Client: How does a nanobody grip a site where greasy helical side chains lie among acidic ones? The target is an acyl carrier protein from Streptomyces.

Target sequence: MNDITREITEFLSAALRSEVGPDDDYFELGLADSLFALELVTFVEGRFSLIVEVEDLDLESFRTANRITRFVQRKTGSPEYIENR

Starting nanobody: QVQLQESGGGLVAAGGSLRLSCAASGNNSKFATMGWYRQAPGKERELVASINIFGITNYADSVKGRFTISRDNAKNTVYLAMASLKPEDTAVYYCAASRRLLPPSLALREEAWSYWGQGTQVTVSS

In silico complex, binder last:
Amino acid sequence: MNDITREITEFLSAALRSEVGPDDDYFELGLADSLFALELVTFVEGRFSLIVEVEDLDLESFRTANRITRFVQRKTGSPEYIENR
Amino acid sequence: QVQLQESGGGLVAAGGSLRLSCAASGNNSKFATMGWYRQAPGKERELVASINIFGITNYADSVKGRFTISRDNAKNTVYLAMASLKPEDTAVYYCAASRRLLPPSLALREEAWSYWGQGTQVTVSS
């Protein structure tokens, strides 16, 4: 598990008071609400020094820690995608 | 270019009601956070209320229970229903918008809002 994913799962688990793994859909599990979505976006912006704009507020991008990690990597220009074009 | 246009201001007696509207137009006129500021003569501009795309609202203490913010995302419009108006509510009311989600601490900062309307005067007579 890379460092970005670890930090996100730790945040989710602490904030939701439940163990949240990298592929757990914590919205579908009923663990999160719209207020939590604001807290999550604020955490991601602050921790990873990025800007989440309205077009970025796609439900699929934030459903799991792994998806949030991909969002962070895309927005920060992280070096390596797996070469699969 | 984005334009924000307020309407619904005017003169109203104390205890009365008004409903402000702010329509966003132009390219990229979808916003994650919209809000209302006001500025009374001789005072600094202050946040009145904000609402985000998820429907989470925040209000200044001075207006809680009297004002209600709402939004119509299909029309790119934010509203401020103002009831039980007092003379101290007299101000120019400004619509503001951001393409970012603004938590309450950021919504209090004028520089966090990228788009502003021209303002509409609300005058509450005693």

Consultant: It has to cover nonpolar surface without burying charges that have no partner. At the start, the binder's CDR1 rests on target V54, CDR2 lies against the helix beginning near target S34, and CDR3 supplies both hydrophobic contacts and salt bridges. Numbering runs sequentially along each chain, with no antibody scheme. All structures and binding outcomes here are computed rather than measured.

Client: Take R to H at position 100 with L to G at 101. Binder R100 forms a salt bridge with target E45 and leans on I51, while binder L101 sits against target L38, V41 and L57.

Consultant: This mutant underperforms the starting design in silico and has no reliable pose. Histidine is mostly uncharged and glycine has no side chain, so it plausibly gives up both a charge pair and a hydrophobic anchor.

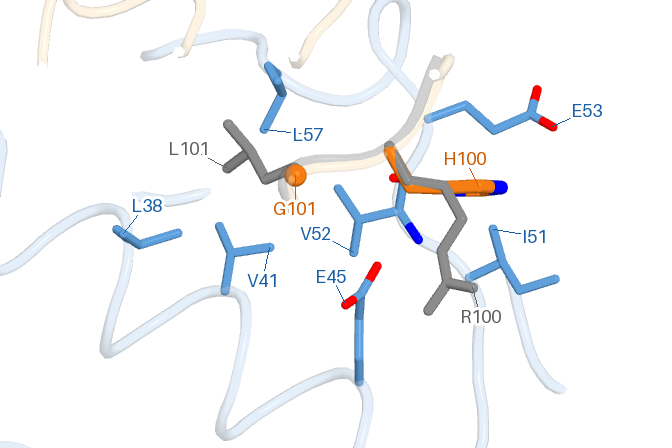
R to H at 100 and L to G at 101, overlaid on the earlier pose near target L38, V41, E45 and L57, with old side chains gray, new ones orange and target residues blue. Only one of the repeated predictions is pictured each time, with dashes for its possible hydrogen bonds; only those that persist from model to model count as bonds in the text.

Client: What about F to Y at position 31, A to P at 32 and L to N at 101? Binder F31 grazes target V54, binder A32 rests on it, and binder L101 fills its nonpolar patch.

Consultant: Predicted affinity decreases, and the placement is uncertain. A polar amide may suit that patch poorly, though proline could also distort CDR1.

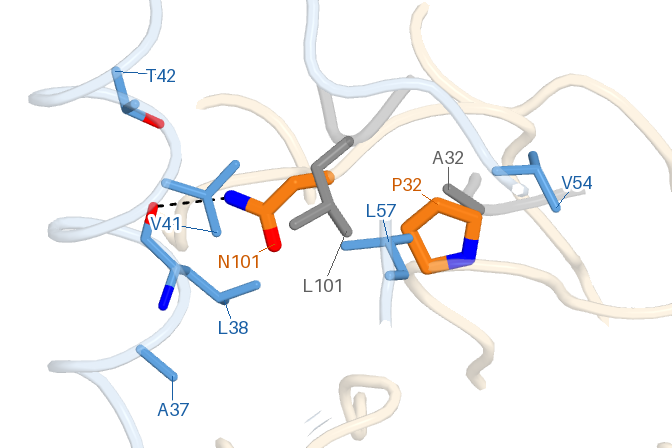
L to N at 101 and A to P at 32, with target L38, V41, V54 and L57.

Client: Suppose we make I to Y at position 53, I to L at 56 and R to G at 99. Binder I53 brushes target V54 and L57, and binder I56 covers target S34, L35 and L38. Binder R99 pairs with target E55 and meets V54 through packing and a backbone hydrogen bond.

Consultant: The mutant comes out behind in the prediction, without a dependable pose. Losing the salt bridge is one possible cause, but the mutations cannot be separated.

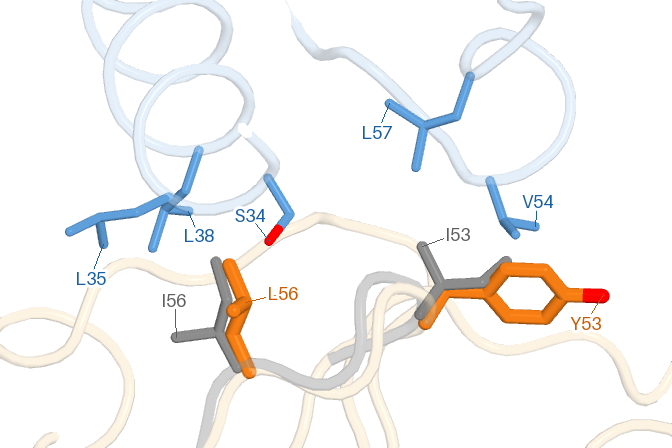
I to L at 56 and I to Y at 53, overlaid on the earlier pose beside target S34, L35, L38, V54 and L57.

Client: And F to L at position 31 with F to V at 54? The former ring skims target V54; the latter lies on target S34 and A37.

Consultant: That pair is predicted to bind more weakly. No pose is trustworthy, but valine may be too short to replace the ring at 54.

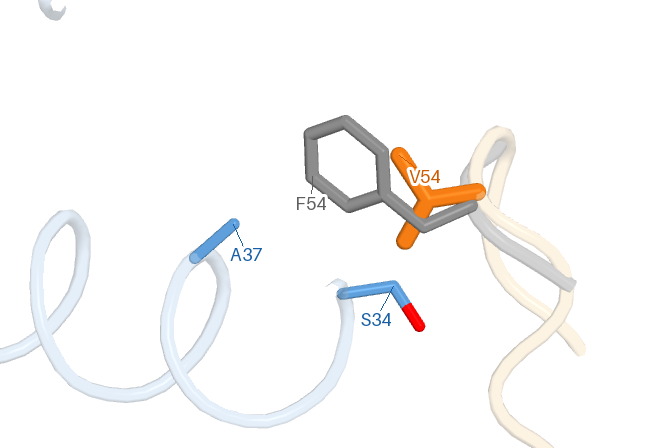
F to V at 54, overlaid on the earlier pose with target S34 and A37.

Client: In CDR3, consider L to I at position 102 and P to A at 103. Binder L102 has no consistent contact, and binder P103 only brushes target L38 and T42.

Consultant: It outperforms the starting design in silico, and both mutations enter the baseline. Each new side chain just grazes target L38, which explains little. Removing proline may let the loop settle differently.

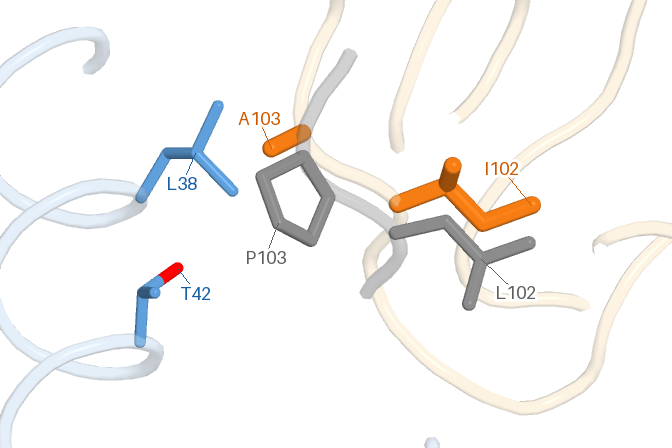
P to A at 103 and L to I at 102, near target L38 and T42.

Client: How about F to Y at position 31 with L to E at 101? These residues touch target V54 lightly and the L38, V41 and L57 patch firmly, respectively.

Consultant: Predicted affinity decreases sharply, with no credible pose. A carboxylate would be costly to bury in a greasy patch on an acidic protein, although the tyrosine may contribute.

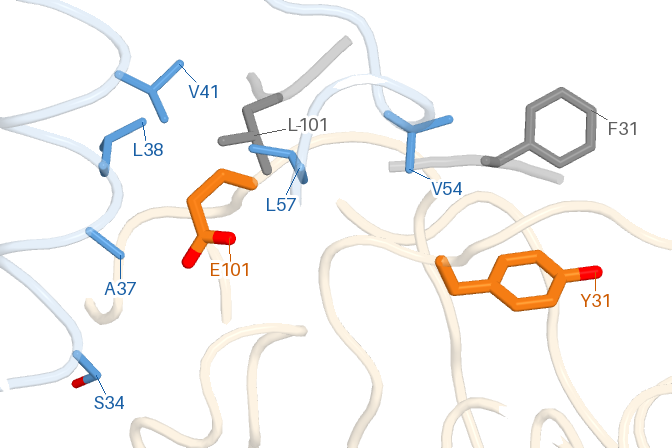
L to E at 101 and F to Y at 31, with target L38, V41, V54 and L57.

Client: What of F to W at position 54 and P to F at 104? In the baseline, binder F54 contacts target S34, A37 and L59, and binder P104 hardly reaches target L38.

Consultant: This mutant is predicted to bind far more tightly and becomes the baseline. The pose shifts. Binder W54 nestles among target F27, A37, L40, L57, L59 and F62 and hydrogen-bonds to the L57 backbone, while binder F104 makes a backbone hydrogen bond to target S34. Binder I53 now presses on target L57, and binder I56 on target A32 and D33.

In exchange, binder A32 leaves target V54, binder R99 loses its backbone bond there, and binder R100 leaves target I51. An indole, a broad nonpolar surface with a hydrogen-bond donor, seems well suited to this pocket, but the two mutations share the credit.

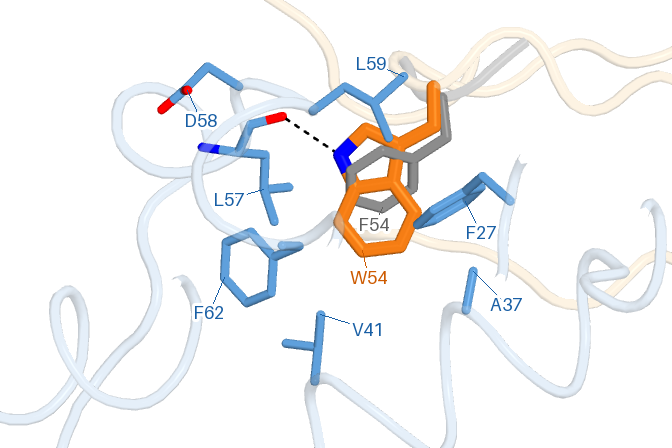
F to W at 54, with the old binder overlaid on the new pose, among target F27, A37, L57, L59 and F62.

Client: Now G to E at position 55 and L to N at 106. Neither binder residue holds a steady contact with the target.

Consultant: The mutant falls far behind in the prediction. The new residues make no lasting contact either, so contacts don't explain it. Glycine may allow a turn that positions binder W54, or leucine may support CDR3.

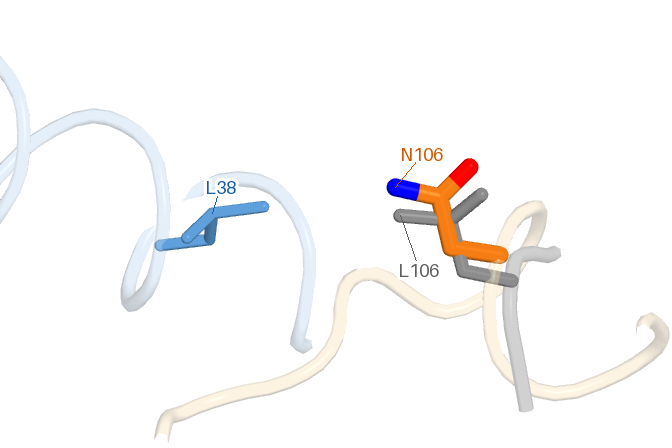
L to N at 106, with target L38.

Client: Take I to F at position 56 and I to Y at 102. Binder I56 lies over target A32, D33 and S34, and binder I102 grazes target S34.

Consultant: They are expected to reduce affinity greatly. Binder F56 keeps those neighbors and adds target F27 and A37, while binder Y102 still only grazes target S34. More contact need not mean a better fit: the ring may crowd the pocket that holds binder W54.

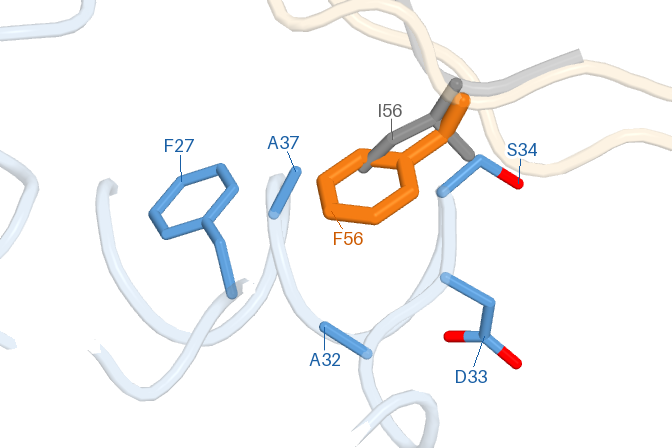
I to F at 56, beside target F27, A32, D33, S34 and A37.

Client: What about F to L at position 31 and A to G at 103? Binder F31 skims target V54, and binder A103 now rests on target L35.

Consultant: In silico, it underperforms the baseline badly. Binder L31 touches target V54 just as lightly, but binder G103 loses target L35 and merely brushes S34 and L38. Removing the methyl probably costs packing and loosens the loop.

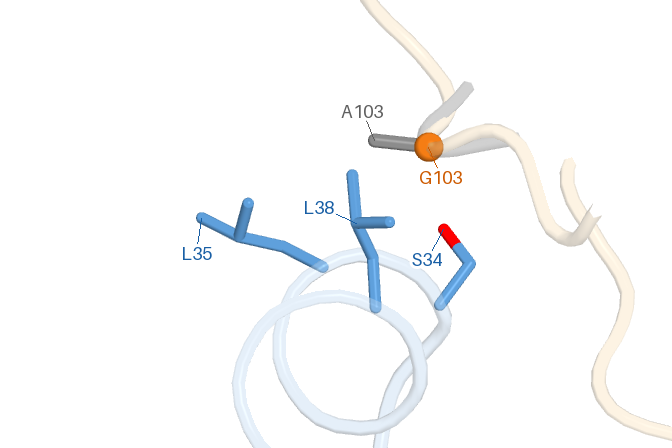
A to G at 103, near target S34, L35 and L38.

Client: Consider F to M at position 31, W to F at 54 and R to F at 99. Binder F31 grazes target V54, binder W54 occupies its pocket, and binder R99 pairs with target E55.

Consultant: Predicted affinity decreases steeply. Binder F54 fills much the same pocket but cannot donate the hydrogen bond to target L57, whose backbone binder K30 picks up. Binder F99 forfeits the salt bridge and, like binder M31, only brushes target V54. The loss of the indole's bond and the charge pair is the likeliest explanation.

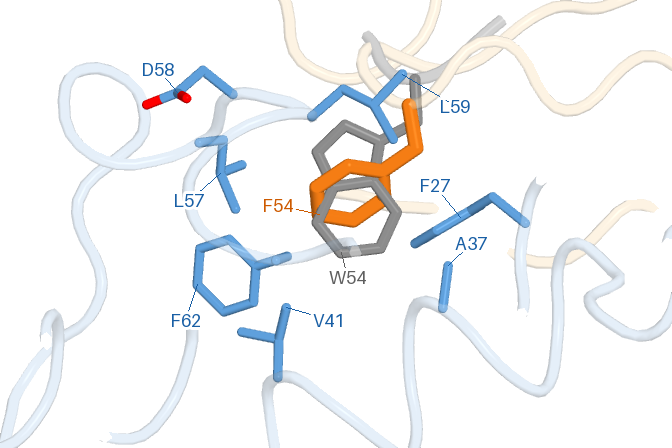
W to F at 54, among target F27, A37, V41, L57, L59 and F62.

Client: And N to L at position 58 with L to Y at 101? Binder N58 hydrogen-bonds to target S34, and binder L101 sits against target A37, V41 and L57.

Consultant: This mutant is predicted to bind much more weakly, and its pose is unresolved. Leucine cannot make that side-chain hydrogen bond, and tyrosine may be too bulky for 101.

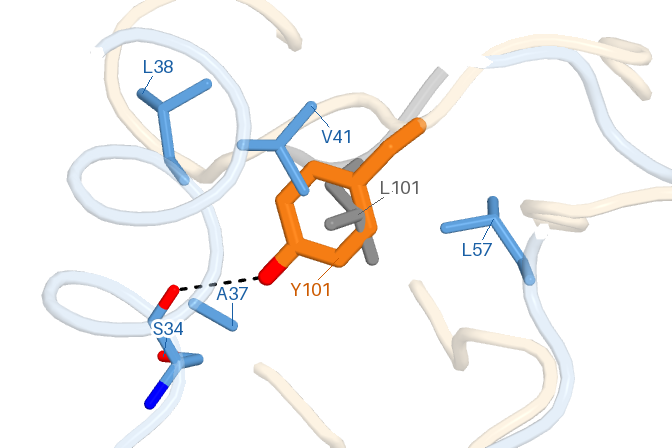
L to Y at 101, with target S34, A37, L38, V41 and L57.

Client: Suppose we make I to L at position 102, S to P at 105 and A to P at 107. Binder I102 skims target S34; the other two have no stable contact.

Consultant: Predicted affinity increases, so all three join the baseline, restoring the original leucine at 102. Contacts at these positions are unchanged and offer no explanation. The prolines may stiffen CDR3 in a useful shape.

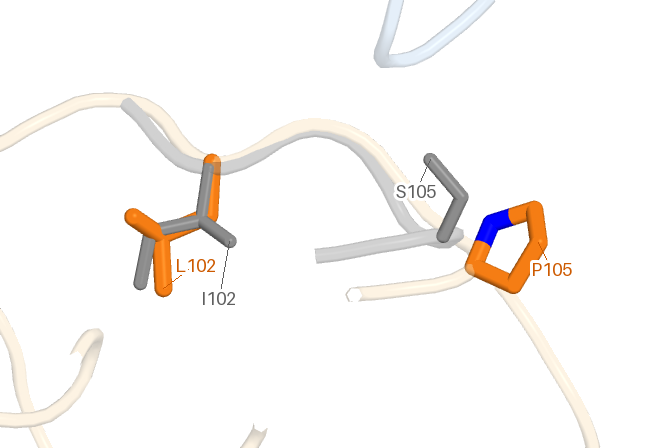
I to L at 102 and S to P at 105, with no target residue close enough to draw.

Client: How about I to T at position 56 and L to I at 101? Binder I56 covers target A32, D33 and S34; binder L101 meets target A37, V41 and L57.

Consultant: It comes out well behind in the prediction. Binder T56 trades target A32 for L31 and hydrogen-bonds to that residue's backbone, and binder W54 also reaches target L31. Binder I101 trades target V41 for L38. The new bond may not repay a smaller nonpolar surface at 56 or a differently branched side chain at 101.

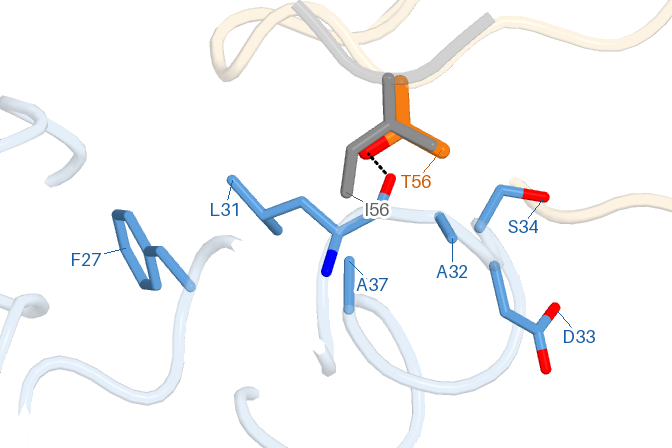
I to T at 56, near target L31, A32, D33 and S34.

Client: What of I to L at position 53 and A to L at 103? Binder I53 presses on target L57, and binder A103 on target L35 and L38.

Consultant: Expect a large reduction in predicted affinity, with no convincing pose. Leucine may overfill the space at 103, though the altered branching at 53 could matter too.

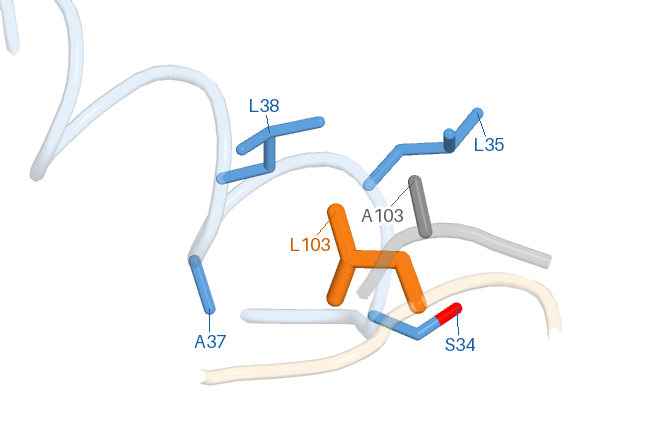
A to L at 103, beside target S34, L35, A37 and L38.

Client: Take F to M at position 31 and L to E at 108. Binder F31 brushes target V54, and binder L108 has no regular contact.

Consultant: The pair is expected to enhance affinity and is kept. Binder M31 still only brushes target V54, and binder E108 stays off the interface, so the contacts give no reason. This result does suggest that methionine was not the main problem in the earlier mutant carrying it.

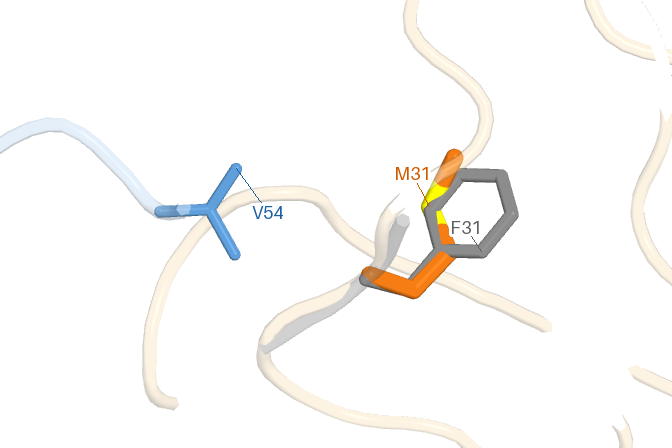
F to M at 31, with target V54.

Client: Which design is best overall?

Consultant: That one, with M31, W54, A103, F104, P105, P107 and E108 in the binder. It far outperforms the start in silico, and its interface is modelled with confidence.

Final sequence: QVQLQESGGGLVAAGGSLRLSCAASGNNSKMATMGWYRQAPGKERELVASINIWGITNYADSVKGRFTISRDNAKNTVYLAMASLKPEDTAVYYCAASRRLLAFPLPEREEAWSYWGQGTQVTVSS

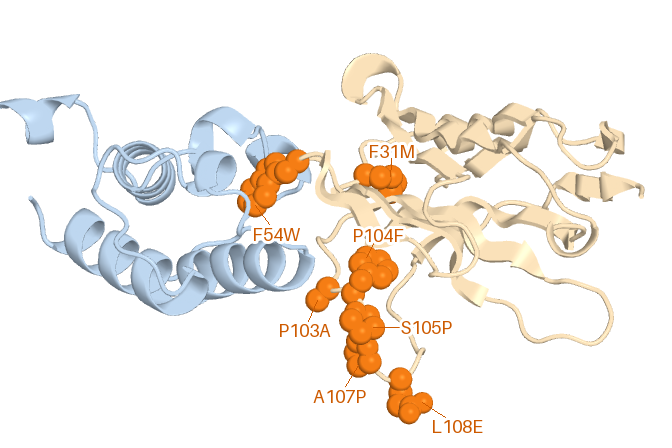
The final complex, with the target pale blue, the binder pale orange and side chains that differ from the start as orange spheres.

Client: So what does this target want?

Consultant: The predictions favor hydrophobic side chains of well-matched shape, bordered by a few polar links. Since the mutations came in groups, each preference is an inference.

At the center, they favor tryptophan at binder 54, set among target F27, A37, L57, L59 and F62 and bonded to the L57 backbone. Around it, they favor isoleucine at 53 against target L57, isoleucine at 56 over target A32, D33 and S34, leucine at 101 on target A37, V41 and L57, and a small alanine at 103 against target L35 and L38. Binder R99 supplies positive charge for target E55, binder F104 makes a backbone bond to target S34, and binder K30 and A32 rest on target V54. Prolines at 105 and 107 may help from outside the interface.

The predictions argue against charged, polar or reshaped side chains at 101, smaller residues at 54, replacing I56, shrinking or enlarging A103, and removing the charge at 99. They also suggest caution with binder G55 and L106, which may matter without touching the target.